# Designing a nanobody against barstar

The target is barstar (barnase inhibitor) from Micromonospora.

Target sequence: MDLTDCLERVLELRNAPLPRTDAAVSTEGGPGYLVLDLSTSEAFWEDRSQANEVWDQFSQDFLGLTEALGGVWGPAESIDLSPVLDRAMRGEAVPALAGVLSNFVPSVSAWRFEDRSVCVGVGQWDSELPVVLVAAAGEL

Starting nanobody, numbered sequentially along the chain: QVQLVESGGGLVQAGGSLRLSCAASGSDFDRYSIGWYRQAPGKQRELVAAIIFGGKLYYADSVKGRFTLSRDNAKNTVYLQMNSLKPEDTAVYYCNVLNRRSYWGQGTQVTVSS

A model of the two together, with the target as the first chain:
């Protein structure tokens, strides 16, 4: 991970224009939210022996990034997304960003601003797929 | 909630093609990331292809170049086009939402004869 580049990209989310609430879902966002892949591992299709090491490395990168952002925006709030996933699976309405992240990110470090939250987290869509370090902006 | 139903399996000779369907009902289909999994007798279920929300596609190395995912939003359906089929592709195929501990359907049998 290039920490300086990741830090700059996350800081830019504070003021980046959010898509309209009727926007289509894309790889970079959806209704009222943005999502960035800051770092992406190789996939684990044939050999998962490195998966724990990759998770550990991405977790270290996440912690370093969260600490650096904390120097700019103050301490993060840690948010567990498991309850959001549970509500979404029951068919309950959830904020669009929180709903999307809950599908692959267990928890995030978040900063709340007047008009949005900005967050970072480590996620994985399934055990065969890459581990990702993500940043996002929107309503959590 | 989303309900997913697999179809399109069958018996085919090696080198042949099949198209599997994963039809969704009662949901915001575009918000979900969908995976196709397969399970051969005596083996564990394995992910072979996935479409992430927003359209990004992933394929296992064993099927890359031969299998193609696509989505038809008008029909709330994800298709798995399987070309150049090999006996090793013989399995029951399932679709499901990625990274979910959900109910699995009956699947659809694909049998590739030599």

All structures and binding outcomes here are computed predictions, and none has been checked by experiment.

1. What does S33->R + G54->M, in CDR1 and CDR2, do to the starting design? Prediction: The pair is predicted to destabilize the complex, so the starting design remains the incumbent, the best so far. Binder R33 lies against target W125 as serine did. M54 rests on target V25, where glycine only skimmed the loop. However, binder F53 leaves target V25, L98 leaves target W125, and Y59 loses its backbone hydrogen bond to target W45. The added bulk may displace these residues.

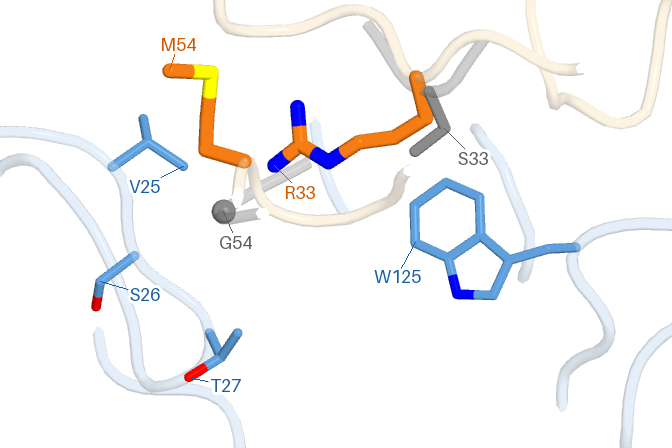
G54->M and S33->R near target V25, S26, T27 and W125, with old side chains gray, new ones orange and target residues blue. Throughout, dashed lines are the polar contacts of just the one model drawn; a bond that most other predictions lack is treated as absent in the text.

2. How does D28->T + I52->V compare with the incumbent? Prediction: Binding is predicted to be about the same, and neither replacement is kept. Binder position 28, in CDR1, has no lasting contact with either side chain. In CDR2, valine meets target W125 as isoleucine did, which suggests that a slightly smaller branched hydrophobe serves equally well.

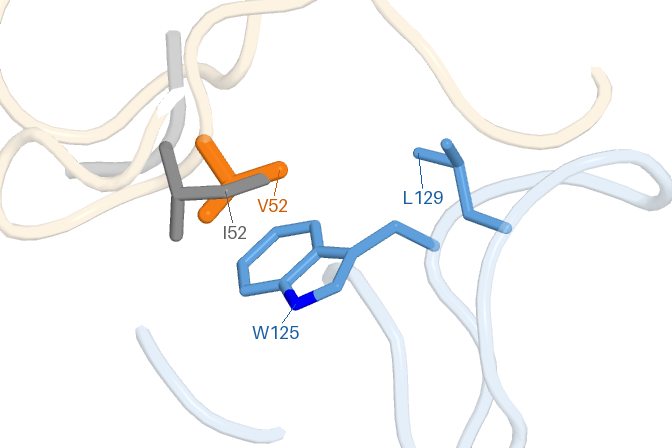
I52->V beside target W125 and L129.

3. What follows from Y32->N + G54->S? Prediction: This design is predicted to bind better and becomes the incumbent. Binder Y32 had no steady contact, whereas N32 brushes target N103. S54 grazes target V25, S26 and T27, much as glycine did. Small polar groups may suit these edges of the interface, but such light contacts do not explain the gain or show which replacement supplies it.

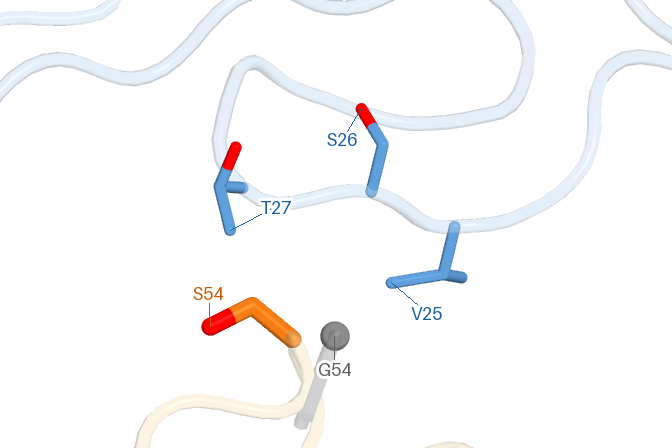
G54->S alongside target V25, S26 and T27.

4. Does S33->P + F53->A alter binding? Prediction: The complex is predicted to be about as stable as before, so the incumbent stays. In CDR2, alanine gives up the phenyl ring's packing against target V25, V100 and W125, keeping just a glancing contact with V25. Binder P33 retains target W125 and adds target N103. A gain may offset a loss, or the ring may matter less than its contacts suggest.

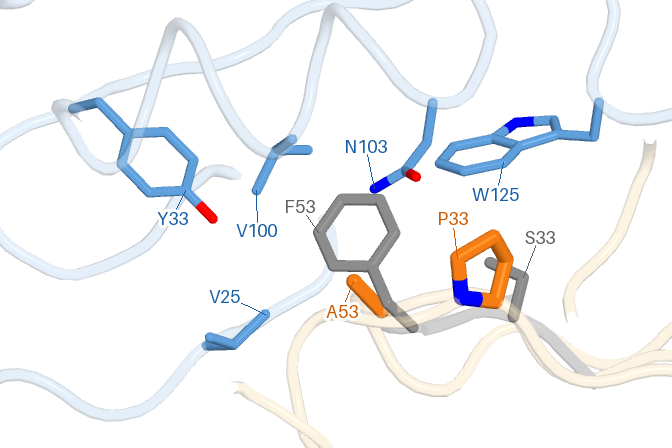
F53->A and S33->P among target V25, Y33, V100, N103 and W125.

5. What is the effect of Y59->R + L98->F, in CDR2 and CDR3? Prediction: The variant is predicted to bind far more weakly and is dropped. Binder R59 lacks the backbone hydrogen bond that Y59 made to target W45. F98 reaches beyond leucine's partner, target W125, to D126 and L129, but binder R100 loses its packing against target M89 and its hydrogen bond to target N103. The larger ring may push CDR3 out of place, though either replacement could be responsible.

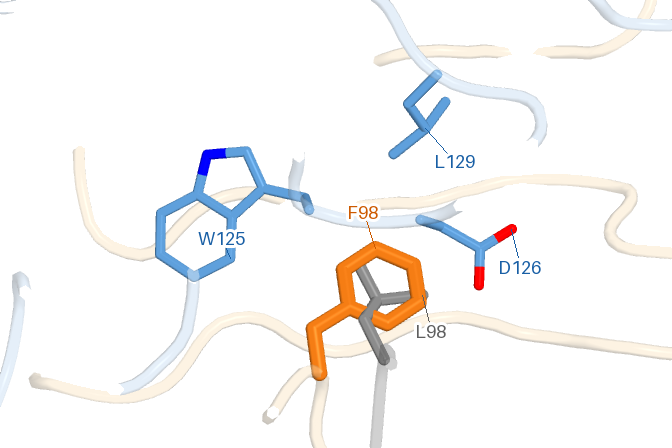
L98->F with target W125, D126 and L129.

6. How does the nanobody fare with R31->K + Y58->L? Prediction: It is predicted to bind much worse, leaving the incumbent in place. Binder Y58, in CDR2, spanned target W45, L129 and P130, while leucine reaches only L129. In CDR1, lysine fails to keep arginine's contact with target V100. Charge is conserved, so lost packing is the likelier cause: a flat aromatic ring is a natural partner for tryptophan and proline.

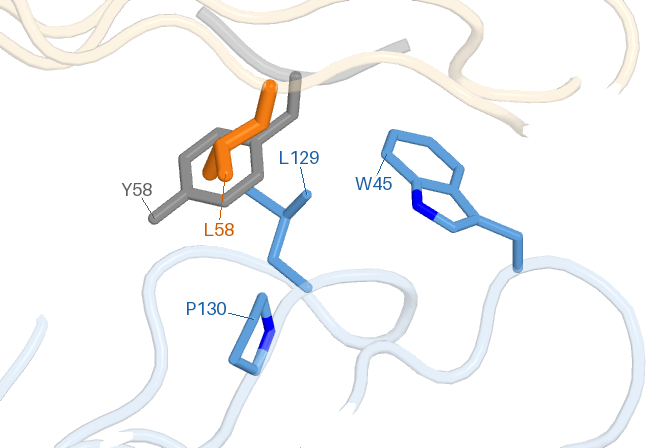
Y58->L facing target W45, L129 and P130.

7. What happens with Y58->E + N99->D? Prediction: These replacements are predicted to destabilize the complex greatly and are discarded. The variant cannot be placed reliably on the target, so its contacts are unknown. In the incumbent, binder Y58 covers a nonpolar patch, and the backbone of N99 hydrogen-bonds to that of target W125. New acidic groups may be costly to bury, particularly on a surface bearing target D126 and E128.

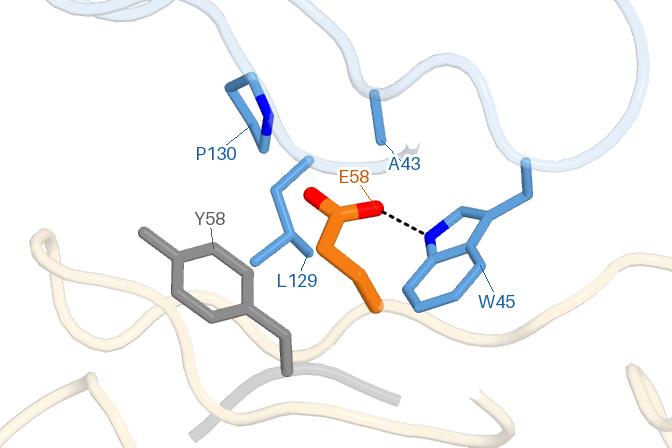
Y58->E with target A43, W45, L129 and P130.

8. Where does S54->H + Y58->W, both in CDR2, leave the design? Prediction: Far weaker binding is predicted, and the incumbent stands. Histidine presses against target V25, S26 and T27, which serine only grazed. Tryptophan keeps target L129 and P130 but misses W45. In CDR3, binder N99 and R100 lose their hydrogen bonds to target W125 and N103, respectively. The bulkier pair may shift how the whole nanobody sits, even though position 58 stays aromatic.

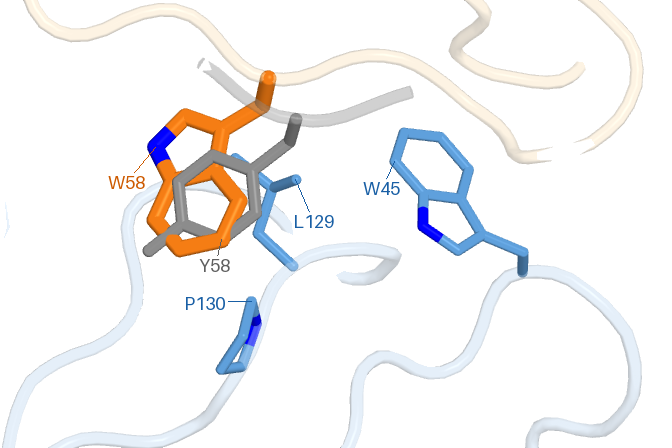
Y58->W next to target W45, L129 and P130.

9. What does K56->W + R100->G do? Prediction: The nanobody is predicted to bind far worse, and the pair is set aside. No dependable bound arrangement emerges. Binder K56 in CDR2 only brushed target D37, whereas R100 in CDR3 lay against target M89 and hydrogen-bonded to target N103. Glycine removes that side chain and may loosen the loop, although the added tryptophan could also interfere.

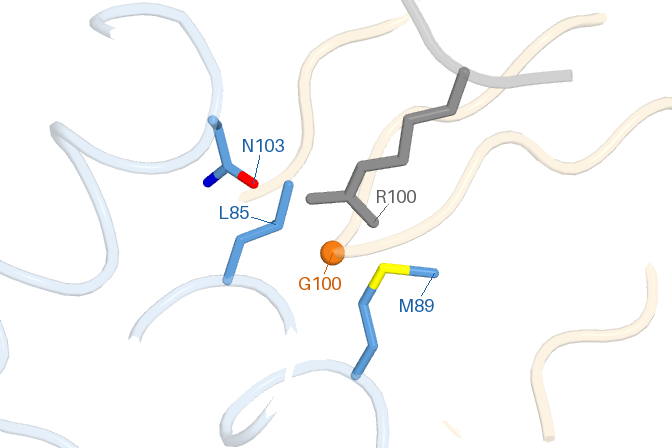
R100->G near target L85, M89 and N103, with the variant superimposed on the earlier design's pose.

10. How does the complex respond to S33->R + L98->N? Prediction: The pair is predicted to destabilize it, so the incumbent is retained. Binder R33 keeps contact with target W125 and forms a salt bridge with target D126. Polar N98, however, abandons leucine's packing on W125, and binder R100 lets go of target M89 and N103. The salt bridge and new hydrogen bonds elsewhere apparently do not repay these losses.

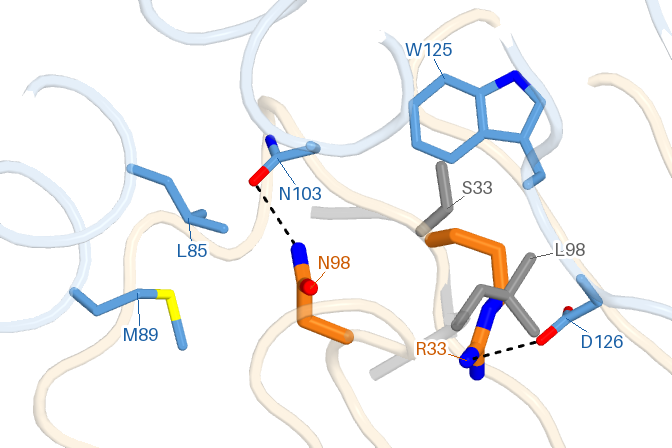
L98->N and S33->R near target L85, M89, N103, W125 and D126, with the old binder superimposed on the new pose.

11. What comes of Y58->R + Y59->K? Prediction: This variant is predicted to bind much more weakly and is not kept. Binder K59 preserves the backbone hydrogen bond to target W45, but R58 holds only target L129, losing W45 and P130. The contacts point toward position 58, where a flexible charged chain seems a poor substitute for a ring, though the replacements are not tested separately.

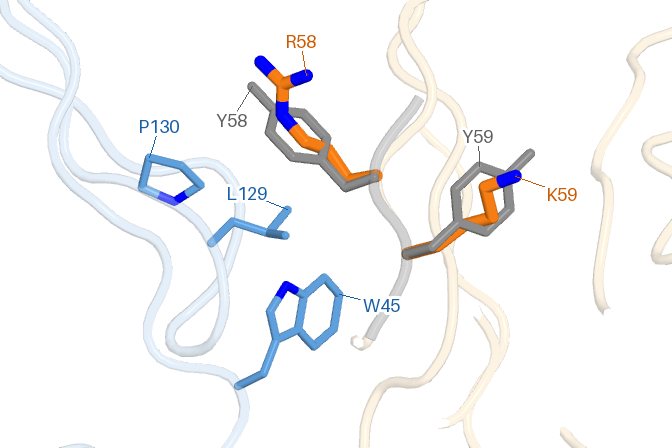
Y58->R and Y59->K beside target W45, L129 and P130.

12. What is the result of D30->L + R101->Y, in CDR1 and CDR3? Prediction: The design is predicted to bind more tightly, and both replacements enter the incumbent. Binder R101 had no steady partner, whereas Y101 lies against L85 and M89 on a target helix and hydrogen-bonds to target D86. Tyrosine offers a ring for the nonpolar residues and a hydroxyl for the acid. Binder N99 now engages target L85 and N103 in place of W125, while R100 leaves target M89 and Y58 leaves target W45. Position 30 has no steady contact before or after, so Y101 is the likelier contributor, but this is an inference.

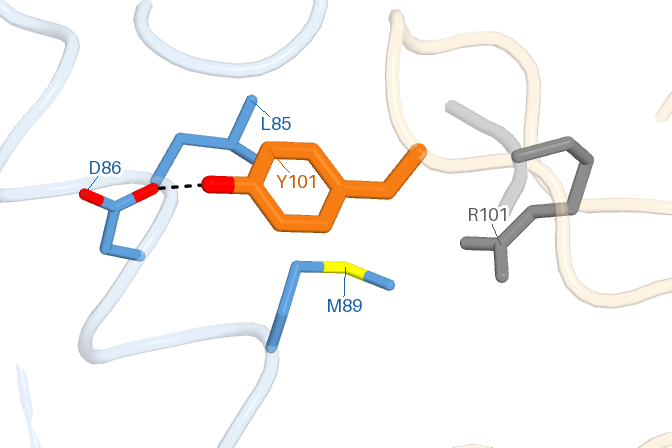
R101->Y near target L85, D86 and M89, with the old binder superimposed on the new pose.

13. How does S33->F + R100->Y compare with this incumbent? Prediction: It is predicted to bind far worse and is rejected, with no reliable bound structure to inspect. In the incumbent, binder S33 hydrogen-bonds to target W125, and R100 rests on target S82 and L85 while forming a salt bridge with D86. Phenylalanine lacks the hydroxyl and tyrosine lacks the charge, so either ring could disrupt a polar pairing.

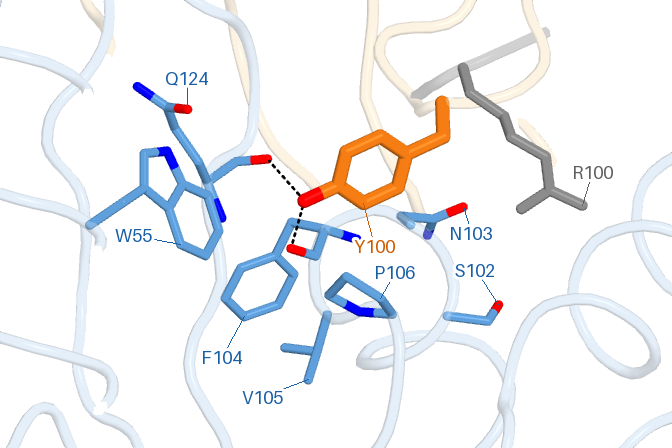
R100->Y amid target W55, S102, N103, F104, V105, P106 and Q124.

14. What changes with S33->R + Y101->R? Prediction: A large destabilization of the complex is predicted, and the incumbent holds. The variant's placement is too uncertain to read contacts from. Restoring binder R101 removes the tyrosine that engaged target L85, D86 and M89, while R33 puts a long chain where serine bonded to target W125. Since R33 also appears in earlier weakened variants, the loss cannot be assigned to position 101 alone.

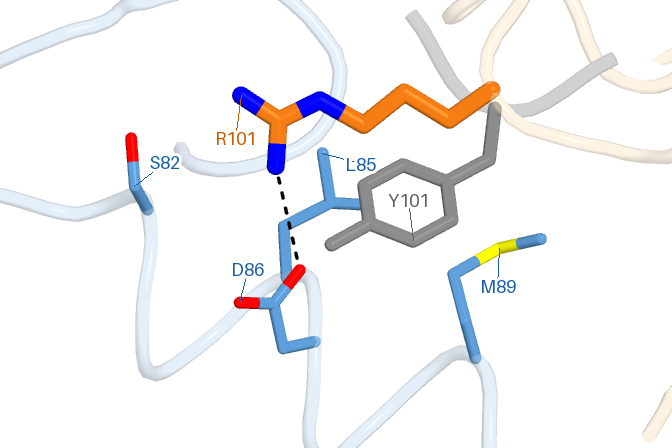
Y101->R by target S82, L85, D86 and M89.

15. How does Y58->G + N99->S affect binding? Prediction: The nanobody is predicted to bind much more weakly, so neither replacement is carried forward. Glycine gives up tyrosine's packing on target L129 and P130 and merely grazes W45. Binder S99 still hydrogen-bonds to target N103 but no longer packs against it or L85, and binder R100 loses its salt bridge to target D86. Both shortened residues probably leave useful surface uncovered.

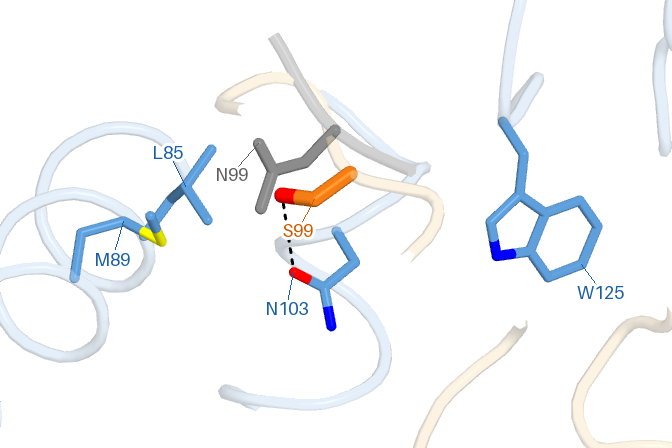
N99->S near target L85, M89, N103 and W125.

16. What does F53->Y + N99->E bring? Prediction: The variant is predicted to bind far worse, and the incumbent is unchanged. Binder Y53 meets target V25, V100 and W125 just as phenylalanine did. E99 trades asparagine's contacts with target L85 and N103 for M89. Binder R100 and Y101 both lose target L85, and the salt bridge to target D86 disappears. A longer, acidic side chain at position 99 plausibly unsettles CDR3, though a cost from Y53 is not excluded.

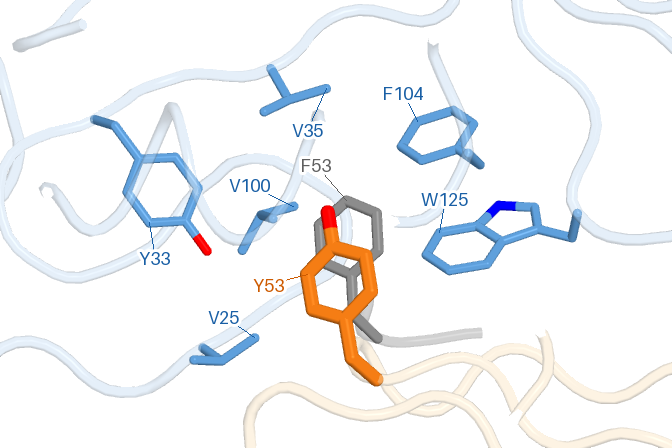
F53->Y among target V25, Y33, V35, V100, F104 and W125.

The best design overall comes from trial 12. It carries D30->L + Y32->N + G54->S + R101->Y and is predicted to bind far better than the starting nanobody, with a confidently modelled interface.

Final sequence: QVQLVESGGGLVQAGGSLRLSCAASGSDFLRNSIGWYRQAPGKQRELVAAIIFSGKLYYADSVKGRFTLSRDNAKNTVYLQMNSLKPEDTAVYYCNVLNRYSYWGQGTQVTVSS

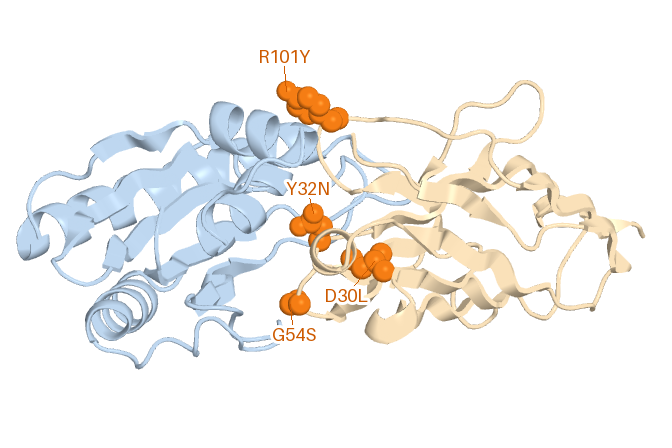
The whole final complex, with the target pale blue, the binder pale orange and side chains that differ from the start as orange spheres.

The predictions favor a binder that surrounds target W125 and also reaches the helix bearing L85, D86 and M89. Around W125, they favor hydrophobic side chains at binder positions 52 and 98, with leucine at 98, and a small residue at 33. F53 packs here too, although alanine is tolerated alongside P33. At the helix, they favor neutral, polar N99, positively charged R100 opposite target D86, and the ring and hydroxyl of Y101. Binder Y58 covers target L129 and P130, supported by framework L47 against target W45, E128 and L129 and by Y37 hydrogen-bonding to target D126. Small polar residues appear to suit binder positions 32 and 54.

The predictions disfavor bulk at binder positions 33 and 54, acids at 99, and every tested departure from Y58, L98 or R100. Because all replacements come in pairs, each of these preferences is inferred from contacts and recurring patterns.